User: The target is a TOPRIM nucleotidyl transferase/hydrolase domain-containing protein from Enterobacteriaceae.

Target sequence: LIMAVKKFAIILVEGDTEKALFQDFKTLLGYPIKKIVIANLWNVNINKYMPALTENSEIIVVFDTDRIENLDRFKNNLNLLKAKKHTIHLFQQTSNFEDELA

Starting nanobody, numbered sequentially rather than by an antibody scheme: QVQLQESGGGLVQAGGSLRLSCAASGTLYSISIMGWYRQAPGKEREFVAAITNSGGADYADSVKGRFTISRDNAKNTVYLQMNSLKPEDTAVYYCAVLLIRPGRLDLKDYWGQGTQVTVSS

This is the structural model for those sequences.
Amino acid sequence: LIMAVKKFAIILVEGDTEKALFQDFKTLLGYPIKKIVIANLWNVNINKYMPALTENSEIIVVFDTDRIENLDRFKNNLNLLKAKKHTIHLFQQTSNFEDELA
Amino acid sequence: QVQLQESGGGLVQAGGSLRLSCAASGTLYSISIMGWYRQAPGKEREFVAAITNSGGADYADSVKGRFTISRDNAKNTVYLQMNSLKPEDTAVYYCAVLLIRPGRLDLKDYWGQGTQVTVSS
Repeated sequence: LIMAVKKFAIILVEGDTEKALFQDFKTLLGYPIKKIVIANLWNVNINKYMPALTENSEIIVVFDTDRIENLDRFKNNLNLLKAKKHTIHLFQQTSNFEDELA
Repeated sequence: QVQLQESGGGLVQAGGSLRLSCAASGTLYSISIMGWYRQAPGKEREFVAAITNSGGADYADSVKGRFTISRDNAKNTVYLQMNSLKPEDTAVYYCAVLLIRPGRLDLKDYWGQGTQVTVSS
């Protein structure tokens, strides 16, 4: 997914573990990642992060469905992202997430 | 095109139990979130519970410990077991399905017709 993007990507992750993983992809493996932002769309409002979502980047949302909260917030966040002109990619985190990225 | 068929509503005495079912027909994508909302007369629709195809579940605070959501992925059916019912639980209960296509962001939202739950004191 990440290597297939046409522009540098901004990665939205749920927490520090995922941030560290994508940071390694950026620094050690040379993945085309512009920045990695912790924004768990189940529990924050994406509007606070909109200034960091620059128009020249593809946006990848990494999210988990094994634990959820506040579905209405999650849906609203995705609808707000859908209204942007950026290319938005959703990537579901699974229990074998790191294996699937390798 | 997803169609939802709800069942299990009715009249029950306070302290009683009901089990709601909602069967989804049509194609569900690999990411689907099924759940229940309710609307009492004169009030706004409110979230009750939801469960993802991977088993993650969440509940409104007002129903935690009394309601249990579950789903049968093979039958594309979601269930709401409602125990210790209170008059305040009286409402039309709506089944809802949110489909999320993997990859490019695409959301589709489907709603059932509603089933009445009435809890008498």

Reply: Every structure and mutation effect here is inferred from computer predictions, not measured.

User: In the binder, are methionine 34 to tyrosine, asparagine 53 to aspartate and leucine 105 to phenylalanine together likely to harm binding?

Reply: No, they are likely beneficial, and this variant becomes the incumbent, the best so far. Asp53 gains a hydrogen bond to the target's Gln92. Phe105 keeps most of leucine's contacts, lying against the target's Leu81, Lys82, Ile88 and Leu90, a largely greasy patch suited to a ring. Position 34 makes no stable contact either way. No single mutation can take the credit.

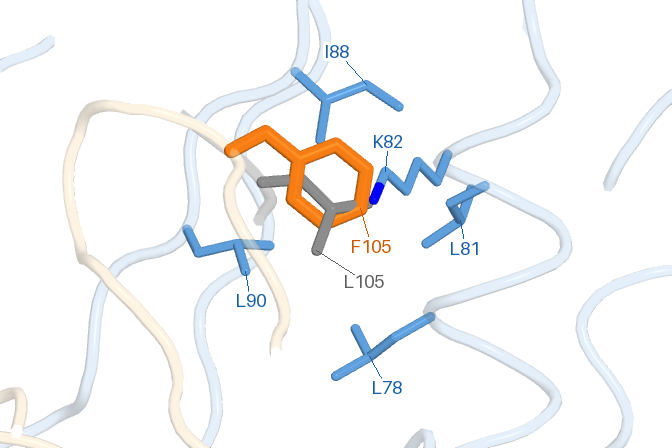
Leucine 105 to phenylalanine near Leu81, Lys82, Ile88 and Leu90, with the old side chain gray, the new orange and target residues blue. Here and below, any dashes link polar atoms that lie close in one sampled model; some don't hold up in repeat predictions, and the text doesn't count them.

User: Do proline 102 to asparagine and aspartate 109 to glutamate make a better binder?

Reply: Yes, they are predicted to, and both carry forward. Proline only grazes the target's Leu90, whereas Asn102 rests on its Phe91 and hydrogen-bonds to its Gln92 backbone. Glu109 keeps the salt bridge to target Lys75. The new strand contacts may explain the gain, but neither mutation is isolated.

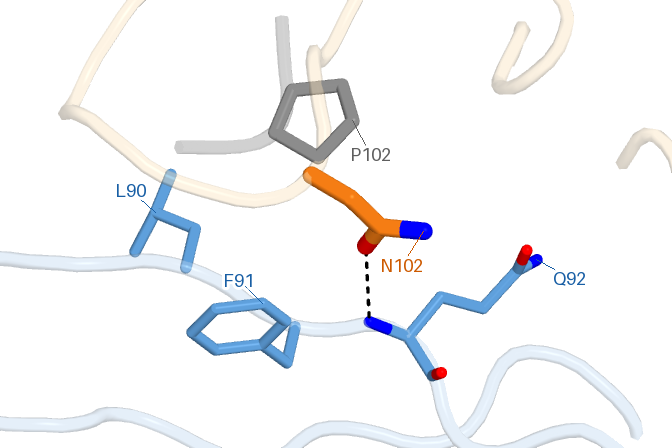
Proline 102 to asparagine beside the target's Leu90, Phe91 and Gln92.

User: Does combining threonine 52 to alanine, asparagine 102 to proline and phenylalanine 105 to leucine weaken or strengthen the association?

Reply: It weakens it in the model, so the incumbent stays. Ala52 lacks the hydroxyl that bonds to the target's Thr65 backbone. Pro102 gives up the target's Phe91 and Gln92, and Leu105 no longer reaches its Leu81 or Lys85. Any of these losses could matter.

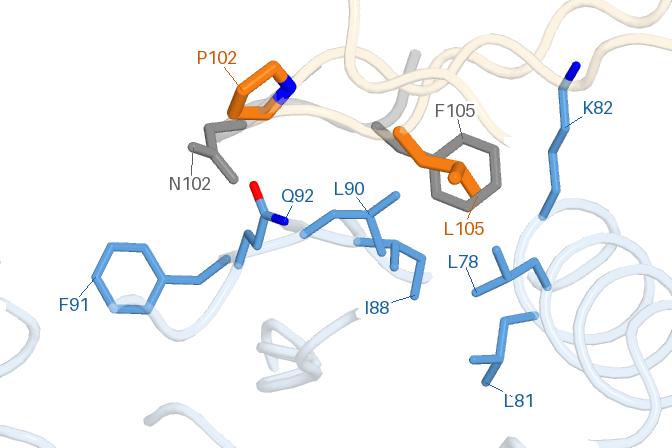
Phenylalanine 105 to leucine and asparagine 102 to proline, with the target's Leu81, Leu90, Phe91 and Gln92.

User: Would leucine 107 to valine hurt how the binder sticks?

Reply: No, it should actually help, and this variant becomes the incumbent. Both side chains touch the target's Leu78, so local contacts don't explain the gain. The smaller residue may let the binder settle differently: its Ile31 now meets target Phe63, and its Ser54 rearranges its hydrogen bonds.

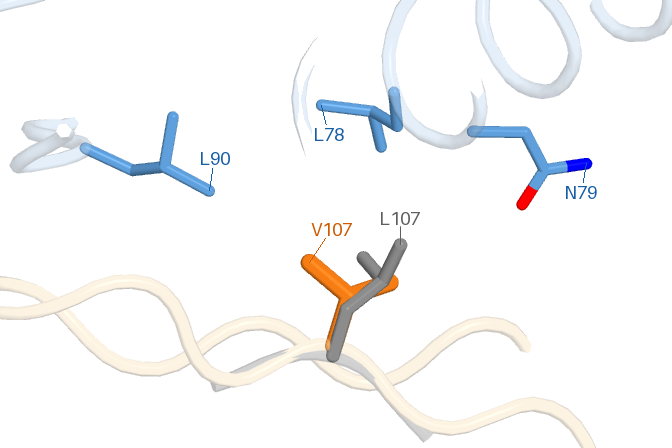
Leucine 107 to valine near the target's Leu78, Asn79 and Leu90.

User: With leucine 98 to serine and glutamate 109 to aspartate, does the variant bind less or more avidly than the incumbent?

Reply: Far less avidly, by prediction, so both are dropped. Leu98 lies against the target's Phe74 and Lys75, while serine offers only a hydrogen bond to Lys75. The binder's Ile33 also loses target Trp42 and Phe74. Asp109 keeps the salt bridge, so lost hydrophobic packing at 98 is the likelier cause.

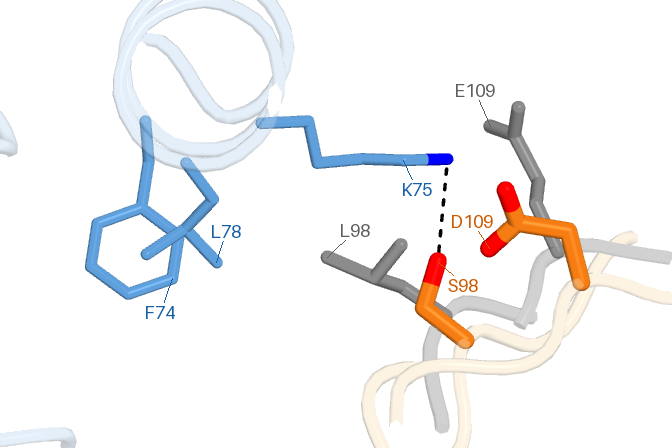
Leucine 98 to serine and glutamate 109 to aspartate, by the target's Phe74, Lys75 and Leu78.

User: Does the glutamate 109 to tryptophan variant show enhanced affinity over the incumbent?

Reply: No, predicted affinity is comparable, and Glu109 stays. Tryptophan gives up the salt bridge but lies against the target's Leu71 and Lys75. Added packing seems to make up for the lost charge pair.

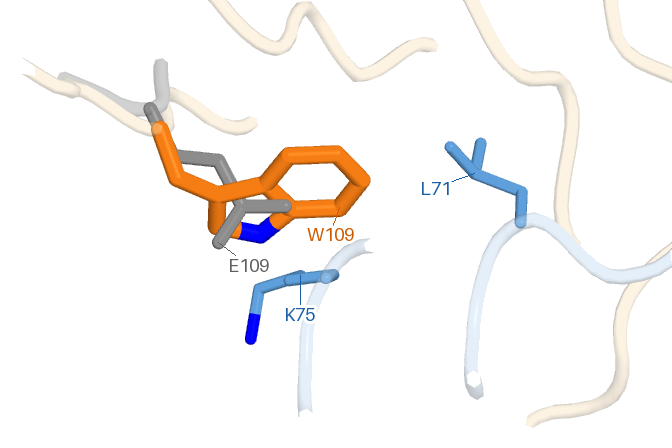
Glutamate 109 to tryptophan beside the target's Leu71 and Lys75.

User: Is arginine 104 to lysine likely to be harmful to binding?

Reply: No, likely neutral, and the incumbent stands. Both residues are positive and only brush the target around Ile88 and His89, so little is at stake in the swap.

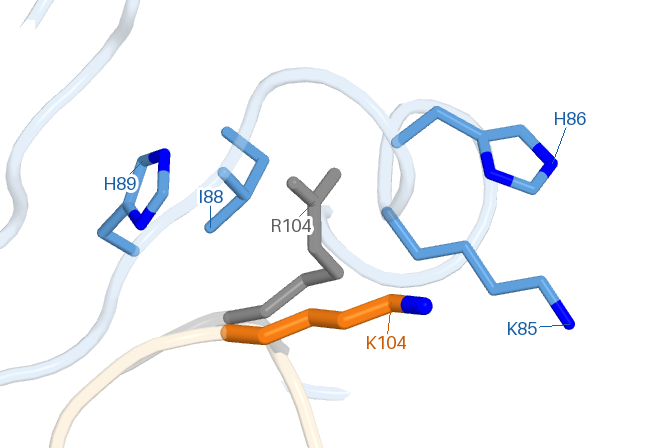
Arginine 104 to lysine near the target's Lys85, Ile88 and His89.

User: Does glycine 103 to phenylalanine make this a better binder?

Reply: No, a worse one is predicted, so Gly103 stays. The backbone bond to the target's Leu90 survives, and the ring adds contact with its Leu1 and Phe91. However, the binder's Ser54 loses hydrogen bonds to target Thr65 and Asp66. The bulk may shift the binder or strain a loop that favors glycine.

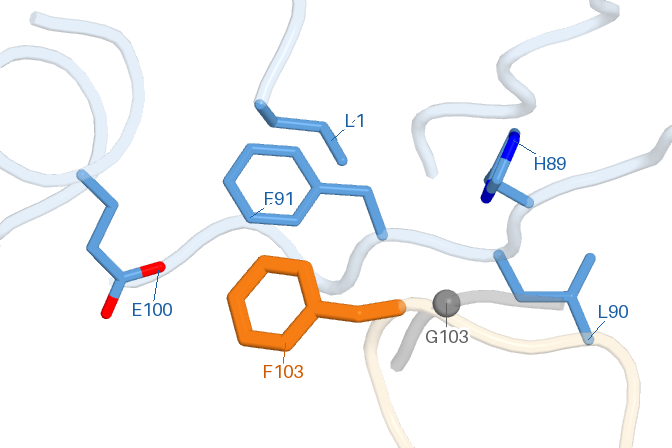
Glycine 103 to phenylalanine among the target's Leu1, His89, Leu90 and Phe91.

User: Does the variant with isoleucine 31 to tryptophan and alanine 57 to valine weaken or strengthen the association?

Reply: The prediction is that it weakens it, and neither is kept. Trp31 retains isoleucine's contacts with the target's Phe63 and Gln92 and adds Thr65. Position 57 only skims target Ile68 either way. The contacts don't account for the decline.

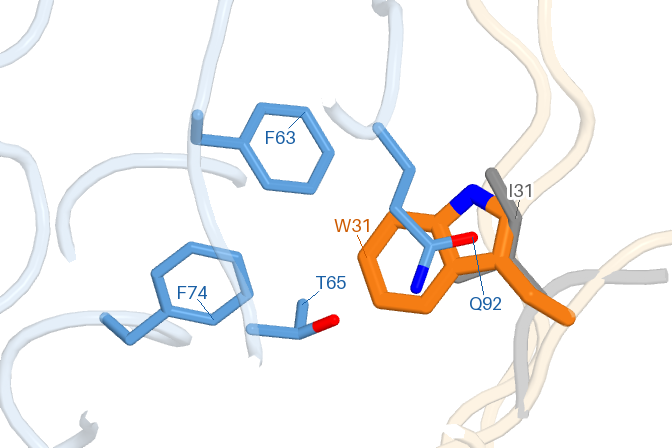
Isoleucine 31 to tryptophan near the target's Phe63, Thr65 and Gln92.

User: Would serine 54 to threonine hurt how the binder sticks?

Reply: No, likely no real effect, and Ser54 remains. Threonine keeps a hydroxyl and the hydrogen bonds to the target's Thr65 and Asp66, except that to the Asp66 backbone. Either small polar residue appears to suit this loop.

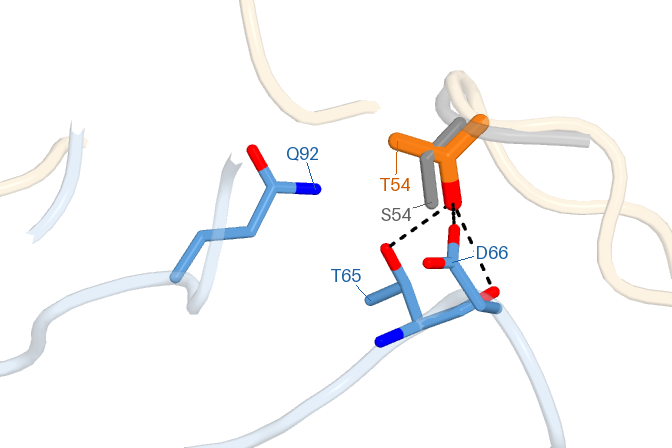
Serine 54 to threonine beside the target's Thr65 and Asp66.

User: Does the glycine 35 to arginine variant bind less or more avidly than the incumbent?

Reply: Much less avidly in the model, so it is discarded. Glycine scarcely meets the target's Leu71. Arginine presses against it and brings a positive charge close to target Lys75, while the binder's Tyr37 loses its hydrogen bonds to target Asp72 and Lys75. Crowding and repulsion probably both contribute.

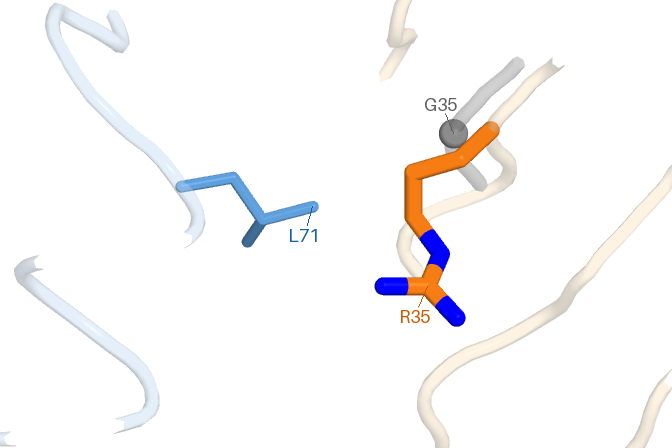
Glycine 35 to arginine next to the target's Leu71.

User: Do phenylalanine 105 to glutamate and valine 107 to isoleucine enhance affinity over the incumbent?

Reply: No, predicted affinity is diminished, and neither carries forward. Glu105 forms a salt bridge with the target's Lys82 but loses its Leu78, Leu81 and Lys85, all touched by the incumbent's ring. Ile107 trades target Leu78 for Leu90. A charge may be a poor substitute for covering this patch, though either mutation could be responsible.

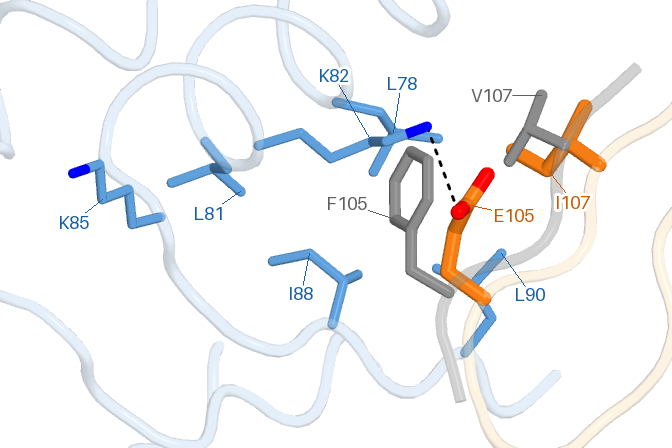
Phenylalanine 105 to glutamate and valine 107 to isoleucine, with the target's Leu78, Leu81, Lys82 and Leu90.

User: Are glycine 56 to aspartate and phenylalanine 105 to tyrosine likely to harm binding?

Reply: No, together they are likely neutral, so the incumbent holds. Tyr105 preserves the ring's contacts and adds a hydrogen bond to the target's Leu78 backbone. Asp56, where glycine hardly touches, meets target Asp66 and bonds to the Ile68 backbone. The binder's Ser54 loses its bonds to the target backbone, perhaps offsetting these gains.

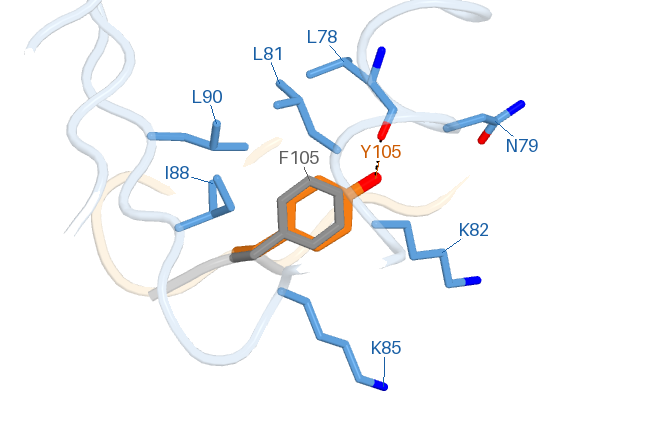
Phenylalanine 105 to tyrosine among the target's Leu78, Leu81, Lys82, Ile88 and Leu90.

User: Do leucine 98 to histidine and phenylalanine 105 to glycine make a better binder?

Reply: No, a far worse one is predicted, and both are dropped. His98 touches the target's Leu71 and hydrogen-bonds to its Lys75, but leaves its Phe74. Gly105 makes only backbone bonds, to target Lys82 and Ile88. Two hydrophobic anchors are disturbed at once, so their shares can't be separated.

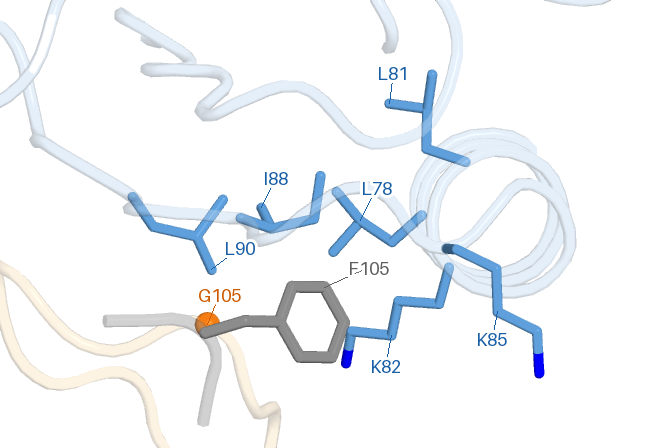
Phenylalanine 105 to glycine by the target's Leu78, Leu81, Ile88 and Leu90.

User: Does leucine 98 to arginine weaken or strengthen the association?

Reply: It is predicted to weaken it greatly, so Leu98 stays. The model finds no reliable bound arrangement, leaving no new contacts to read. A long, positive side chain presumably fits badly against the target's Phe74 and Lys75, consistent with the serine and histidine variants.

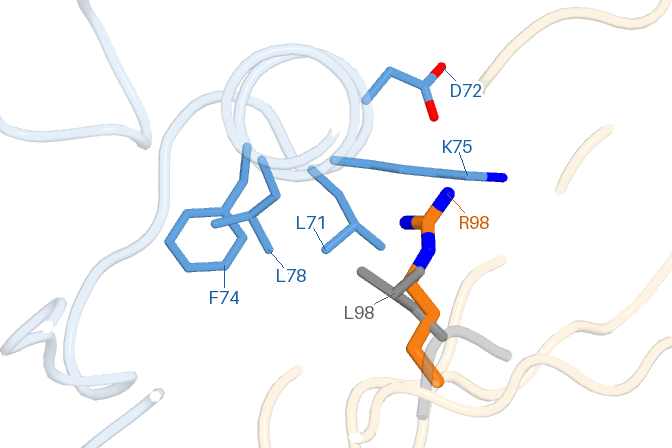
Leucine 98 to arginine near the target's Phe74, Lys75 and Leu78.

User: Would isoleucine 100 to serine hurt how the binder sticks?

Reply: Yes, it's predicted to hurt badly, and Ile100 stays. Isoleucine nestles among the target's Phe63, Phe74 and Leu90, while the serine variant's placement is too uncertain to interpret. A small polar residue probably leaves that hydrophobic cluster unfilled.

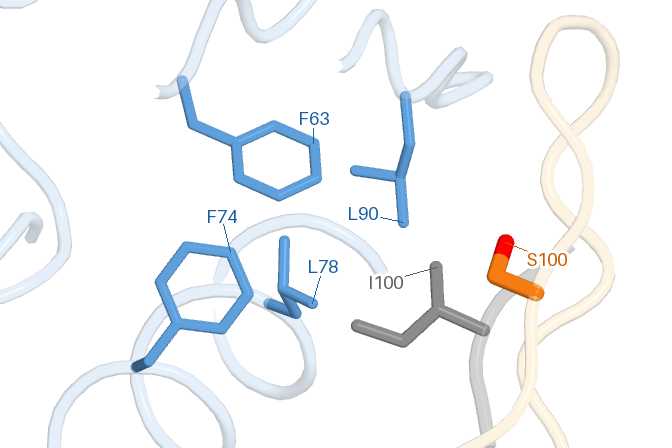
Isoleucine 100 to serine amid the target's Phe63, Phe74 and Leu90.

User: Which design is best overall, and what does this target want?

Reply: The best is the incumbent carrying Tyr34, Asp53, Asn102, Phe105, Val107 and Glu109. It is predicted to bind far better than the start, with a confidently modelled interface.

Final sequence: QVQLQESGGGLVQAGGSLRLSCAASGTLYSISIYGWYRQAPGKEREFVAAITDSGGADYADSVKGRFTISRDNAKNTVYLQMNSLKPEDTAVYYCAVLLIRNGRFDVKEYWGQGTQVTVSS

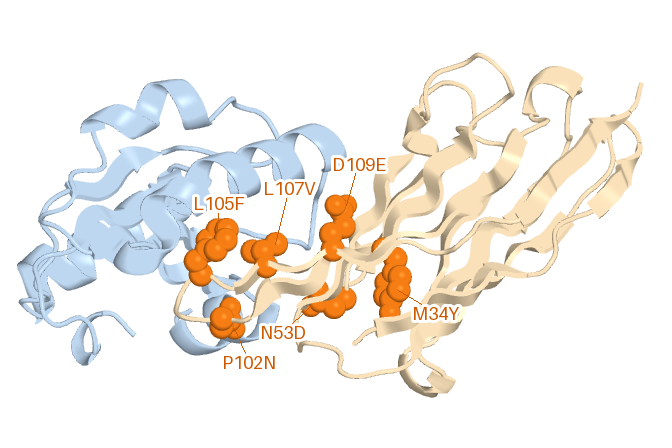
The final complex, with the target pale blue, the binder pale orange and side chains that differ from the start as orange spheres.

The predictions favor a hydrophobic core in the binder's CDR3: Leu98 against target Phe74 and Lys75, Ile100 among target Phe63, Phe74 and Leu90, and an aromatic ring at 105 over target Leu78, Leu81, Ile88 and Leu90. Valine is preferred to leucine at 107.

Around that core, the favored design has hydroxyls at binder positions 52 and 54 for the target's Thr65–Asp66 loop, and Asp53 and Asn102 bonding to target Gln92, though only 54 is varied alone. Binder position 109 accepts either glutamate or tryptophan against target Lys75.

The predictions argue against polar or charged replacements at 98 and 100, losing the ring at 105, bulky residues in place of Gly35 or Gly103, and added positive charge near the target's Lys75.